A binder for this site on L-2-amino-thiazoline-4-carboxylic acid hydrolase, from a Clostridiaceae bacterium, had to satisfy two kinds of surface at once. One was helical, with charged, polar and hydrophobic side chains close together. The other was a strand and its adjoining loop, where the main chain itself offered hydrogen-bonding partners. Nothing was measured: the structures and the effects on binding were all computed.

The target sequence was: MSEKMYAEEELVREVRAANIVRGKWFALLAKHIPAEIFDEAAKKACWEFGLSRKEAAGGECGSSIPMAEYFASGASAKVFQCEILEKSPEKTRLHIGSCPLVEGFRQVGCTPEQIAHYCDLICNGDYGTADSVGLTCTFGELIAHGGKVCDMTLALKK

The starting binder, a nanobody of 125 residues, was: QVQLVESGGGVVQTGDSLMLSCTVSGHGFSKKGGGWFRQTPRKQREFVAAISATAVNLIYGNSVKGRFTVSRDNAKNMVYLRMNSLKPEDTAVYFCAVTSKHTHPLDDEELYDYWGQGTQVTVSS

Predicted complex (target, then binder):
């Protein structure tokens, strides 16, 4: 059989569905593991996952732009509705307009407090990637904390 | 407005332990990250430790890692720094700080919105 090509809209829909499933599994594991144990494992796992994205995020190159463009490209950028608002080598600001992981948490009945907690664990992935390429990642607001967007800033470490 | 008051400083001997407390007044403490910095008269302010709003994320400066523990109690609006195995080089004014940013480690003092006035810790040889 030759390779099968899919329409972009169909692929984006399936990538979104897969990310909702990621959120469901994360929350269901958290419910069945003592919180202290789960939190430590999740922080470590998310950080290690973040480190694994170093090359895809452009490596340590003295600029915030490659990691921002990595987040803002491809099907994932459409699923998460990523938009670069300010772009420079020293500092890049992005909005993330949709989080299918949070949608997955909601679908399995997580409370607002649980959703905020789980997002804070998962953000270690972004922090790990930023650290691996010489950047600091901060957020001004987060969807999981009741915000309308995740307001992400990537800046060179000082 | 947000105000921070440190307490628990004092004079101790090498090897002792000490716990600093920071009371944070005002609304929204549970949504603010906390941090500890220290300063000696002849050096720049040094990052000590930081804790996220939910206490999920913690980081430590290299000089204190393994000896200091940062924690928080959101019900009491408190940030804590437990300092074990104190050394003379830990002598400094310790400052509590908070930020409204949601982030992992904030070792950059410029990211903190509010600061306490500091408490002196002196470690005798």
């Amino acid at each position: 059989m030759s390779e099968k090509m899919y329409a972009e809209e169909e692929l984006v829909r399936e990538v979104r569905a897969a990310n909702i499933v990621r959120g469901k599994w994360f929350a269901l594991l958290a419910k069945h593991i003592p919180a202290e144990i789960f939190d430590e494992a999740a922080k470590k796992a998310c950080w290690e996952f973040g480190l694994s994205r170093k090359e895809a995020a452009g490596g340590e190159c003295g600029s915030s732009i490659p990691m921002a463009e990595y987040f803002a490209s491809g099907a994932s950028a459409k699923v998460f509705q990523c938009e670069i608002l300010e772009k420079s080598p020293e500092k890049t600001r992005l909005h993330i307009g949709s989080c299918p992981l949070v949608e997955g948490f909601r679908q399995v009945g997580c409370t607002p407090e649980q959703i905020a907690h789980y997002c804070d664990l998962i953000c270690n992935g972004d922090y790990g990637t930023a650290d691996s390429v010489g950047l600091t990642c901060t957020f001004g607001e987060l969807i999981a904390h009741g915000g309308k967007v995740c307001d992400m800033t990537l800046a060179l470490k000082k | 407005q947000v105000q921070l008051v440190e307490s628990g400083g004092g004079v101790v001997q090498t090897g002792d332990s000490l716990m600093l407390s920071c009371t944070v007044s005002g609304h929204g403490f549970s949504k603010k990250g906390g941090g500890w910095f220290r300063q000696t008269p002849r050096k720049q302010r040094e990052f000590v430790a930081a804790i996220s709003a939910t206490a999920v994320n913690l980081i430590y400066g290299n000089s204190v890692k393994g000896r200091f523990t940062v924690s928080r109690d959101n019900a009491k609006n408190m940030v804590y720094l437990r300092m074990n195995s104190l050394k003379p080089e830990d002598t400094a004014v310790y400052f509590c700080a908070v930020t409204s940013k949601h982030t992992h480690p904030l070792d950059d003092e410029e990211l903190y919105d509010y600061w306490g006035q500091g408490t002196q810790v002196t470690v005798s040889s």

Residues are numbered sequentially along each chain, not by an antibody scheme. In the starting model, the binder's CDR2 lay against the helices. Its Thr54 hydrogen-bonded to target Asp120 and its Asn57 to target Asn124, while its Val56 made a backbone hydrogen bond to target Lys43 and rested on target His117, Asp120 and Leu121.

CDR3 covered the strand. Binder His102 paired its main chain with that of target Phe139 and leaned on the target's Phe139, Leu142 and His145. Binder Thr103 hydrogen-bonded to the backbone of target Cys137 and touched the neighboring Thr138. Binder His104 sat against target Tyr127, and binder Glu110 formed a salt bridge with target Lys158. Each candidate was made by substitution in the best binder so far, the reference, and compared with it.

The first candidate, H104M, was computed to be strongly favorable and became the reference. Methionine lay against target Tyr127, just as histidine had, but a flexible, nonpolar thioether may have fitted the aromatic ring better, with less cost for shedding water. Over in CDR2, binder Thr54 also gained packing against target Ala116, His117 and Asp120, so some of the benefit could have come from better seating of the whole nanobody.

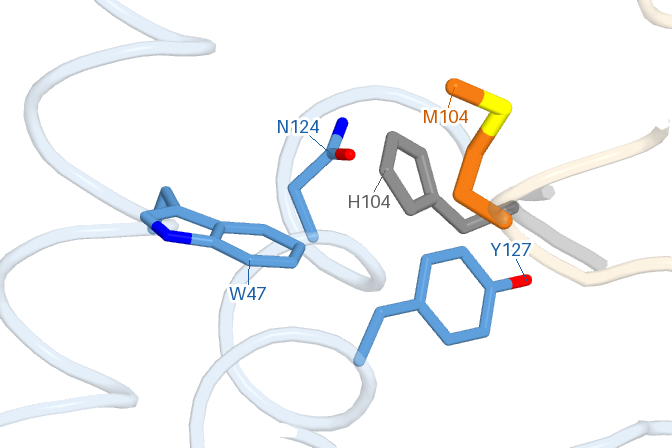
H104M beside target Trp47, Asn124 and Tyr127, with the old side chain in gray, the new one in orange and target residues in blue. Dashes in these pictures mark polar contacts in a single prediction; the text goes by what most predictions agree on, which may be fewer bonds.

V56A and N57H, made together, outperformed the reference in silico, and both were carried forward. Binder Ala56 kept the backbone hydrogen bond to target Lys43 and the packing with Asp120 and Leu121, but gave up valine's contact with His117. Binder His57 exchanged asparagine's hydrogen bond to target Asn124 for packing against that residue and Lys43, and bonded to the backbone of Asp120. Meanwhile, binder Thr54 gained hydrogen bonds to target His117 through both backbone and side chain. The smaller residue at 56 may have made room for this, although neither substitution was tested alone.

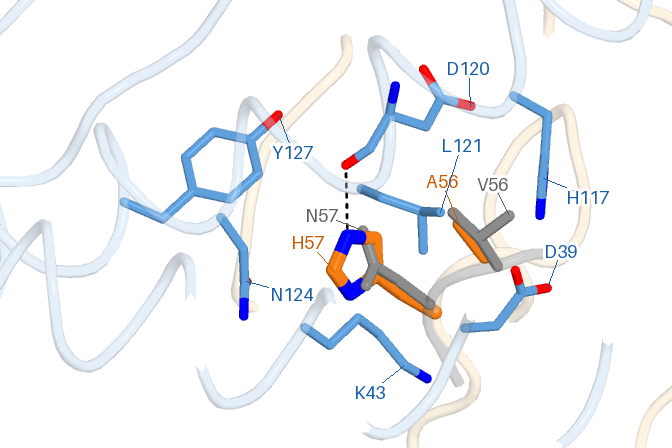
V56A and N57H among target Lys43, His117, Asp120, Leu121 and Asn124.

Pairing S100G with T103L was predicted to be severely damaging. In the reference, binder Ser100 only grazed target Phe139 and Gly140. Binder Thr103 was far more engaged, hydrogen-bonding to target Thr138, to the main chain of Cys137 and, through its own backbone, to Tyr127. The candidate could not be placed reliably on the target, leaving no new contacts to inspect. Leucine's extra bulk and missing hydroxyl were plausible causes, as was a loop loosened by glycine.

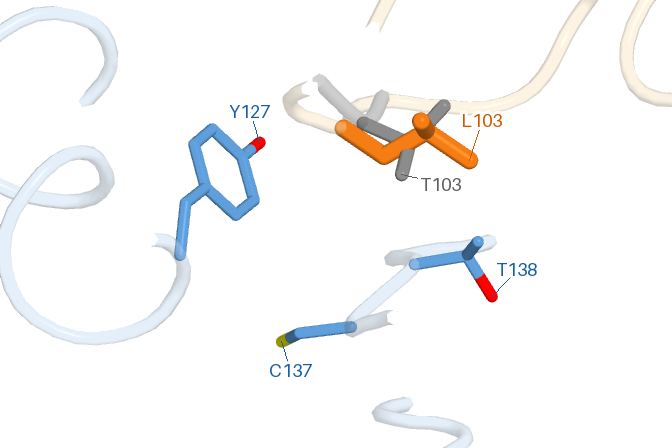
T103L with target Tyr127, Cys137 and Thr138.

With D108Y, the nanobody was less likely to bind, by the model, and the reference stood. Neither aspartate nor tyrosine at this CDR3 position made a lasting contact with the target, so the contacts did not explain the loss.

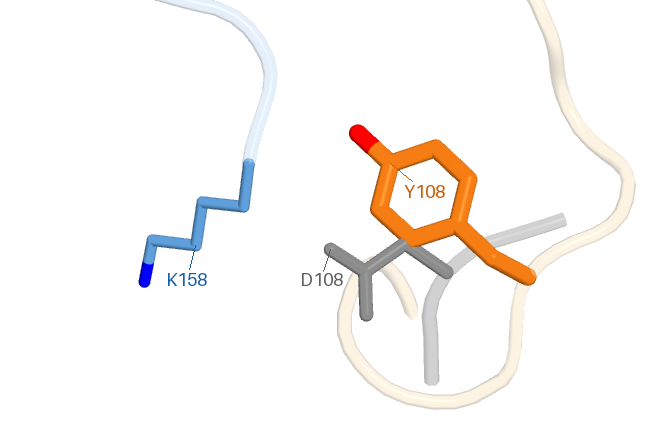
D108Y shown with target Lys158.

The combination of K31R and T54L was expected to hurt badly. Binder Lys31, in CDR1, had merely brushed target His145, whereas binder Thr54 had nestled against target Ala116, His117 and Asp120 and hydrogen-bonded to the histidine and the aspartate. No dependable complex emerged for the candidate. Leucine could not have supplied threonine's side-chain hydrogen bonds, which made it the likelier cause, but the arginine was not ruled out.

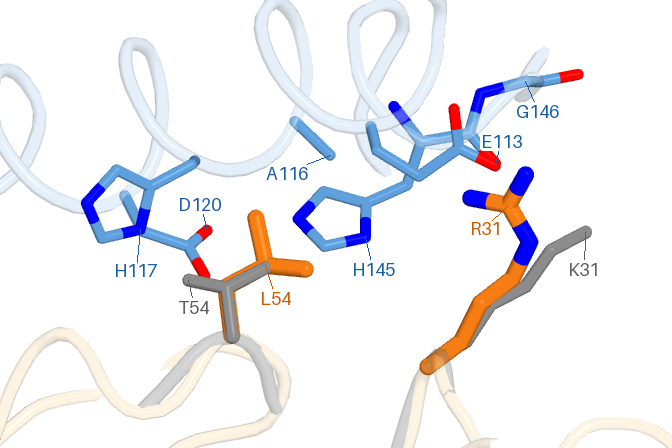
T54L and K31R laid onto the earlier design's pose, with target Ala116, His117, Asp120 and His145.

A candidate carrying T54V and A56S underperformed in silico by a wide margin. Valine is nearly threonine's shape, with a methyl in place of the hydroxyl. Binder Val54 accordingly retained the packing and the backbone bond to target His117, but lost the side-chain hydrogen bonds to His117 and Asp120. Binder Ser56 held on to target Lys43 and Leu121 while losing contact with Asp120, and binder His57 switched its hydrogen bond from the backbone of target Asp120 to Asn124. The result suggested that shape alone was insufficient at position 54, though the serine may have shared the blame.

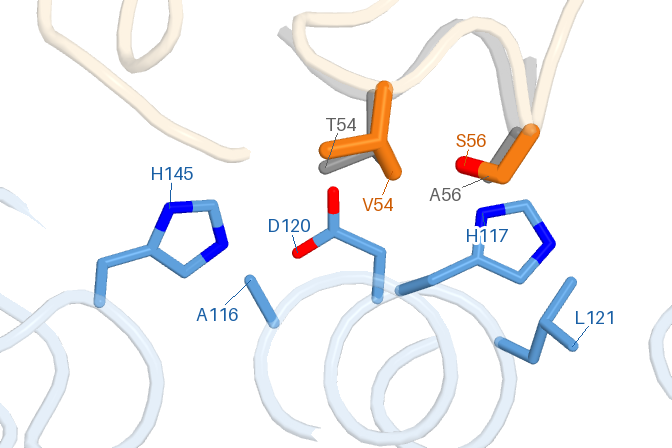
T54V and A56S with target Ala116, His117, Asp120 and Leu121.

T54L with H102Q was computed to be highly unfavorable. In the reference, binder His102 had made backbone hydrogen bonds to target Tyr127 and Phe139 and fitted against Phe139, Leu142 and His145. This candidate removed that ring along with the hydroxyl of binder Thr54, and the model found no convincing way to dock it. Weakening both loops at once could account for that, but their shares could not be separated.

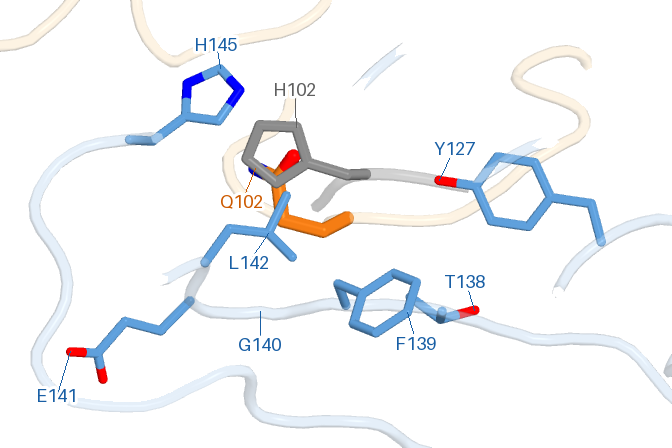
H102Q superimposed on the earlier design's pose, with target Tyr127, Phe139, Leu142 and His145.

The single substitution M104P made binding much less likely, by the model. Binder Met104 had rested on target Tyr127; with proline, the position of the whole nanobody became uncertain. Proline lacks methionine's reach and constrains the main chain, so it may also have disturbed binder residues 102 and 103, whose backbones bonded to the target.

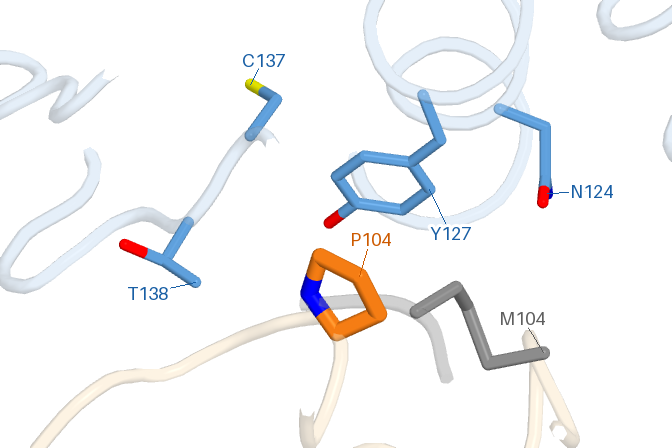
M104P with target Asn124, Tyr127, Cys137 and Thr138.

D108G was predicted to be very damaging. Binder Asp108 had no persistent partner on the target, yet its replacement left no trustworthy bound arrangement. Again the contacts gave no explanation. Since tyrosine had also fared worse here, the aspartate may have helped to maintain the shape of CDR3.

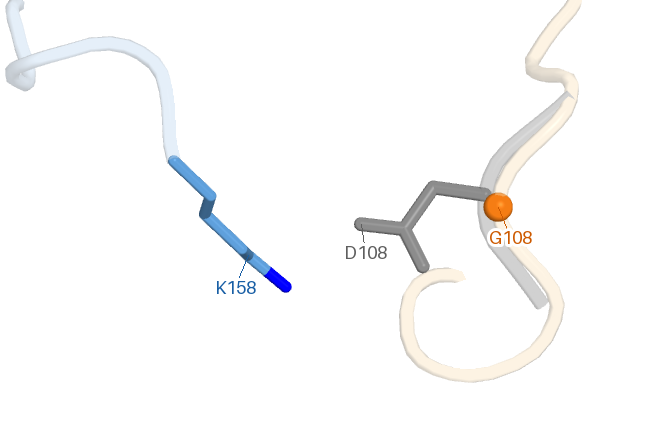
D108G laid onto the earlier design's pose, with target Lys158.

When H102M was combined with D108Y, the candidate greatly underperformed in silico. It could not be positioned with confidence, so whether methionine could replace the histidine ring against target Phe139, Leu142 and His145 remained unknown. D108Y alone had cost less against the same reference, which suggested that H102M added harm of its own, at least in this combination.

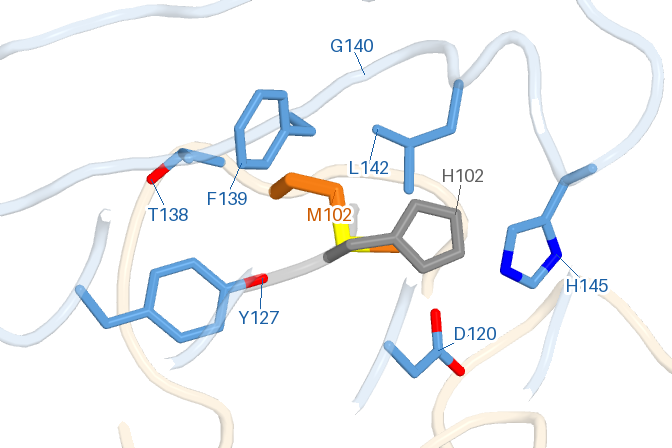
H102M overlaid on the earlier design's pose, with target Tyr127, Phe139, Leu142 and His145.

K101I and T103S together were expected to hurt, and were not kept. Binder Ile101 touched target Thr138 as lysine had. Binder Ser103 preserved the hydrogen bonds to target Tyr127 and Cys137 and still lay against Thr138, but no longer hydrogen-bonded to it. Binder His102 also lost its backbone bond to target Tyr127. Threonine's methyl may have helped to orient its hydroxyl and steady the loop, although a branched isoleucine at 101 could equally have shifted the main chain.

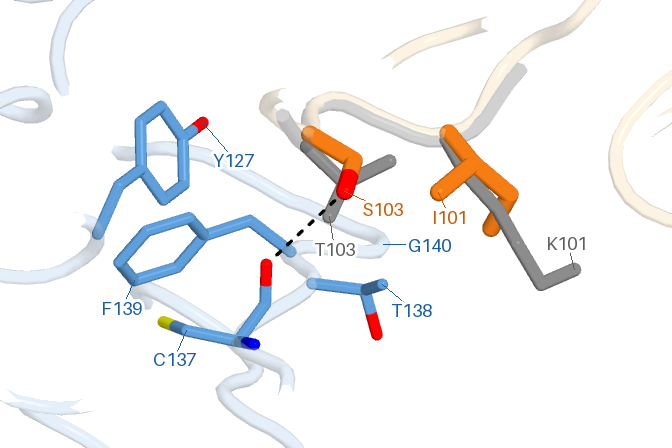
T103S and K101I with target Tyr127, Cys137, Thr138 and Phe139.

The pair H102Y and P105E was predicted to be advantageous, and this candidate became the reference. Binder Tyr102 kept histidine's backbone hydrogen bonds and packing partners while extending to target Glu141. Binder Glu105 lay against target Thr136, where proline had made no stable contact. CDR2 adjusted too: Ala56 left target Leu121, and His57 gave up target Lys43 and the backbone of Asp120 while gaining a hydrogen bond to Asn124. Broader coverage of the strand was a reasonable explanation for the gain, but either substitution could have been responsible.

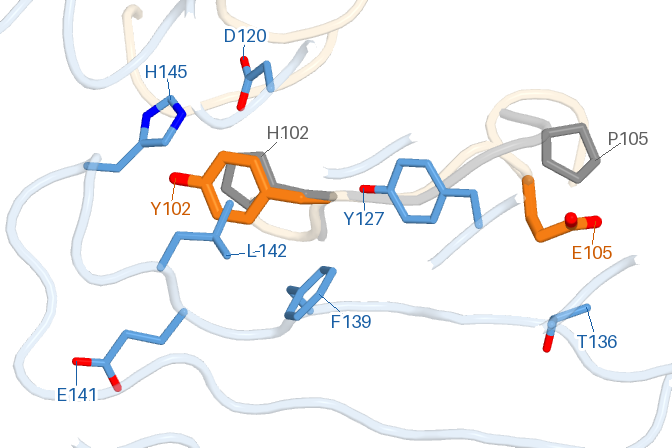
H102Y and P105E with target Thr136, Phe139, Glu141, Leu142 and His145.

Against this new reference, Y102A was computed to be unfavorable. Binder Ala102 still made the backbone hydrogen bonds to target Tyr127 and Phe139, but all packing with Phe139, Glu141, Leu142 and His145 disappeared. As a lone substitution, it separated the two jobs of this position unusually well: the main-chain bonds survived without a ring, and the ring's packing appeared to add something beyond them.

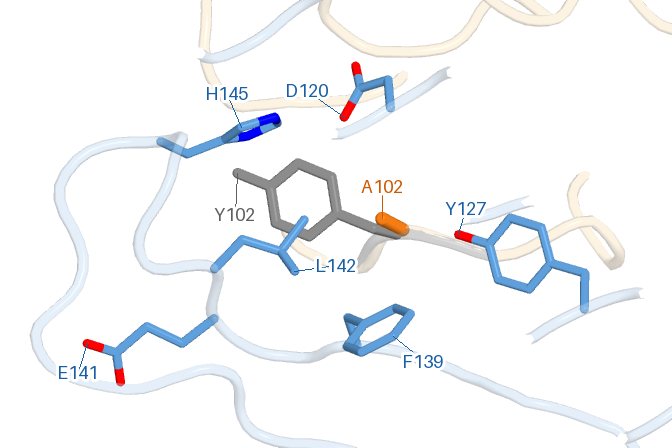
Y102A with target Tyr127, Phe139, Glu141, Leu142 and His145.

Introducing T54D and T103S left the nanobody far less likely to bind, by the model. Binder Asp54 lost threonine's contacts and brought a negative charge close to target Asp120. The neighboring contacts suffered as well, with binder Ala56 releasing target Lys43 and Asp120, and binder His57 losing its hydrogen bond to target Asn124. In CDR3, Ser103 kept its hold on target Thr138 but lost the bonds to Tyr127 and Cys137. Repulsion between the carboxylates probably disrupted CDR2, though the serine may have added to the cost.

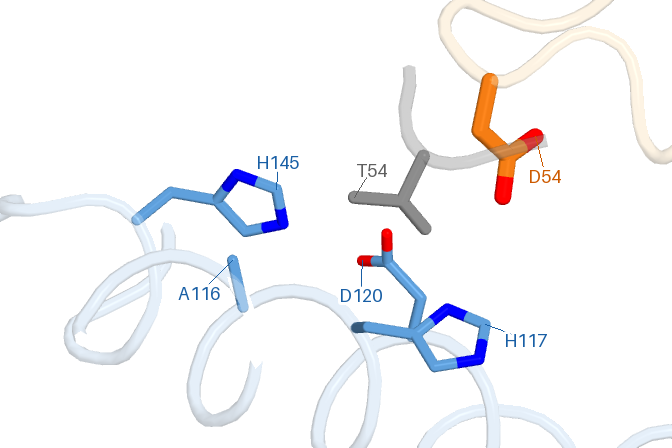
T54D with target Ala116, His117, Asp120 and His145.

T54L alongside A56W was expected to hurt severely. Binder Leu54 still touched target His117 and Asp120, but without hydrogen bonds. Binder Trp56 lay against target Asp39 and His117, giving up alanine's bond to Lys43 and its contact with Asp120. Binder His57 came away from target Asn124, and binder Thr103 lost its backbone bond to target Tyr127. New packing between binder Met104 and target Trp47 did not compensate. The larger side chains seemed to have wedged CDR2 out of its close, polar fit.

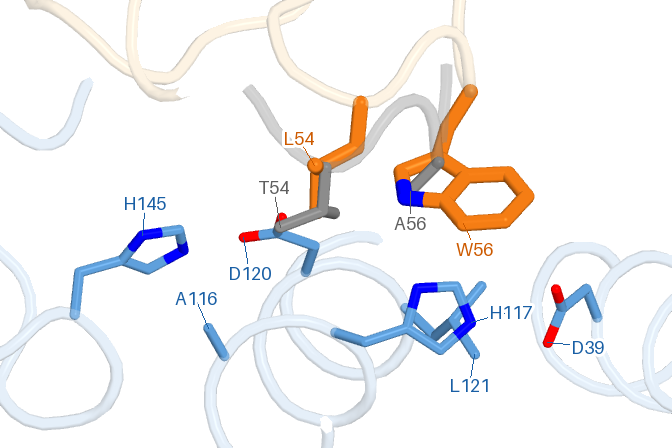
T54L and A56W with target Asp39, His117, Asp120 and Leu121.

The best design overall carried H104M, V56A, N57H, H102Y and P105E. It far outperformed the starting nanobody in silico, and its interface was predicted with confidence.

Its sequence was: QVQLVESGGGVVQTGDSLMLSCTVSGHGFSKKGGGWFRQTPRKQREFVAAISATAAHLIYGNSVKGRFTVSRDNAKNMVYLRMNSLKPEDTAVYFCAVTSKYTMELDDEELYDYWGQGTQVTVSS

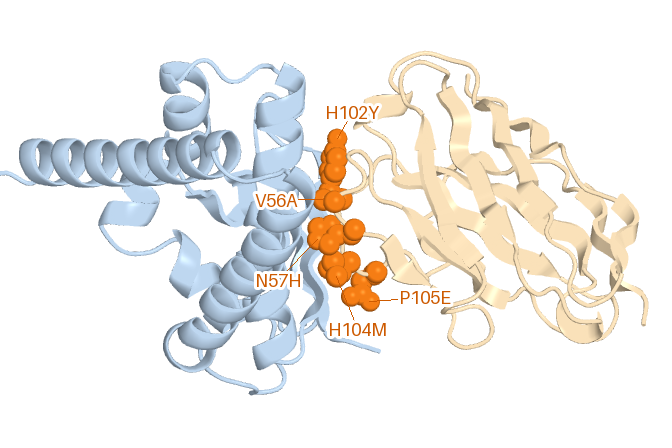
The whole final complex, with the target in pale blue, the binder in pale orange and the side chains that differ from the start as orange spheres.

On the target's helical surface, the predictions favored a compact CDR2 with well-placed hydrogen bonds. Binder position 54 suited threonine, a small, neutral residue whose hydroxyl could engage target His117 and Asp120. Every candidate with valine, leucine or aspartate there did much worse, although each carried a second substitution. Alanine at 56 and histidine at 57 were favored as a pair, the former bonding through its backbone to target Lys43 and the latter meeting target Asn124.

Along the strand, the predictions favored main-chain pairing reinforced by side-chain packing. That meant an aromatic ring at binder position 102 across target Phe139, Glu141, Leu142 and His145, threonine at 103 for target Cys137 and Thr138, and a flexible, nonpolar methionine at 104 against target Tyr127. Around these, binder Lys101 and Glu105 touched target Thr138 and Thr136 respectively, and binder Lys31 bonded to the backbone of target His145, though their separate contributions were not established. By the model, the things to avoid were bulk at binder positions 54 and 56, a negative charge facing target Asp120, loss of the ring at binder 102, proline at 104, and replacement of binder Asp108, which mattered despite having no steady contact with the target.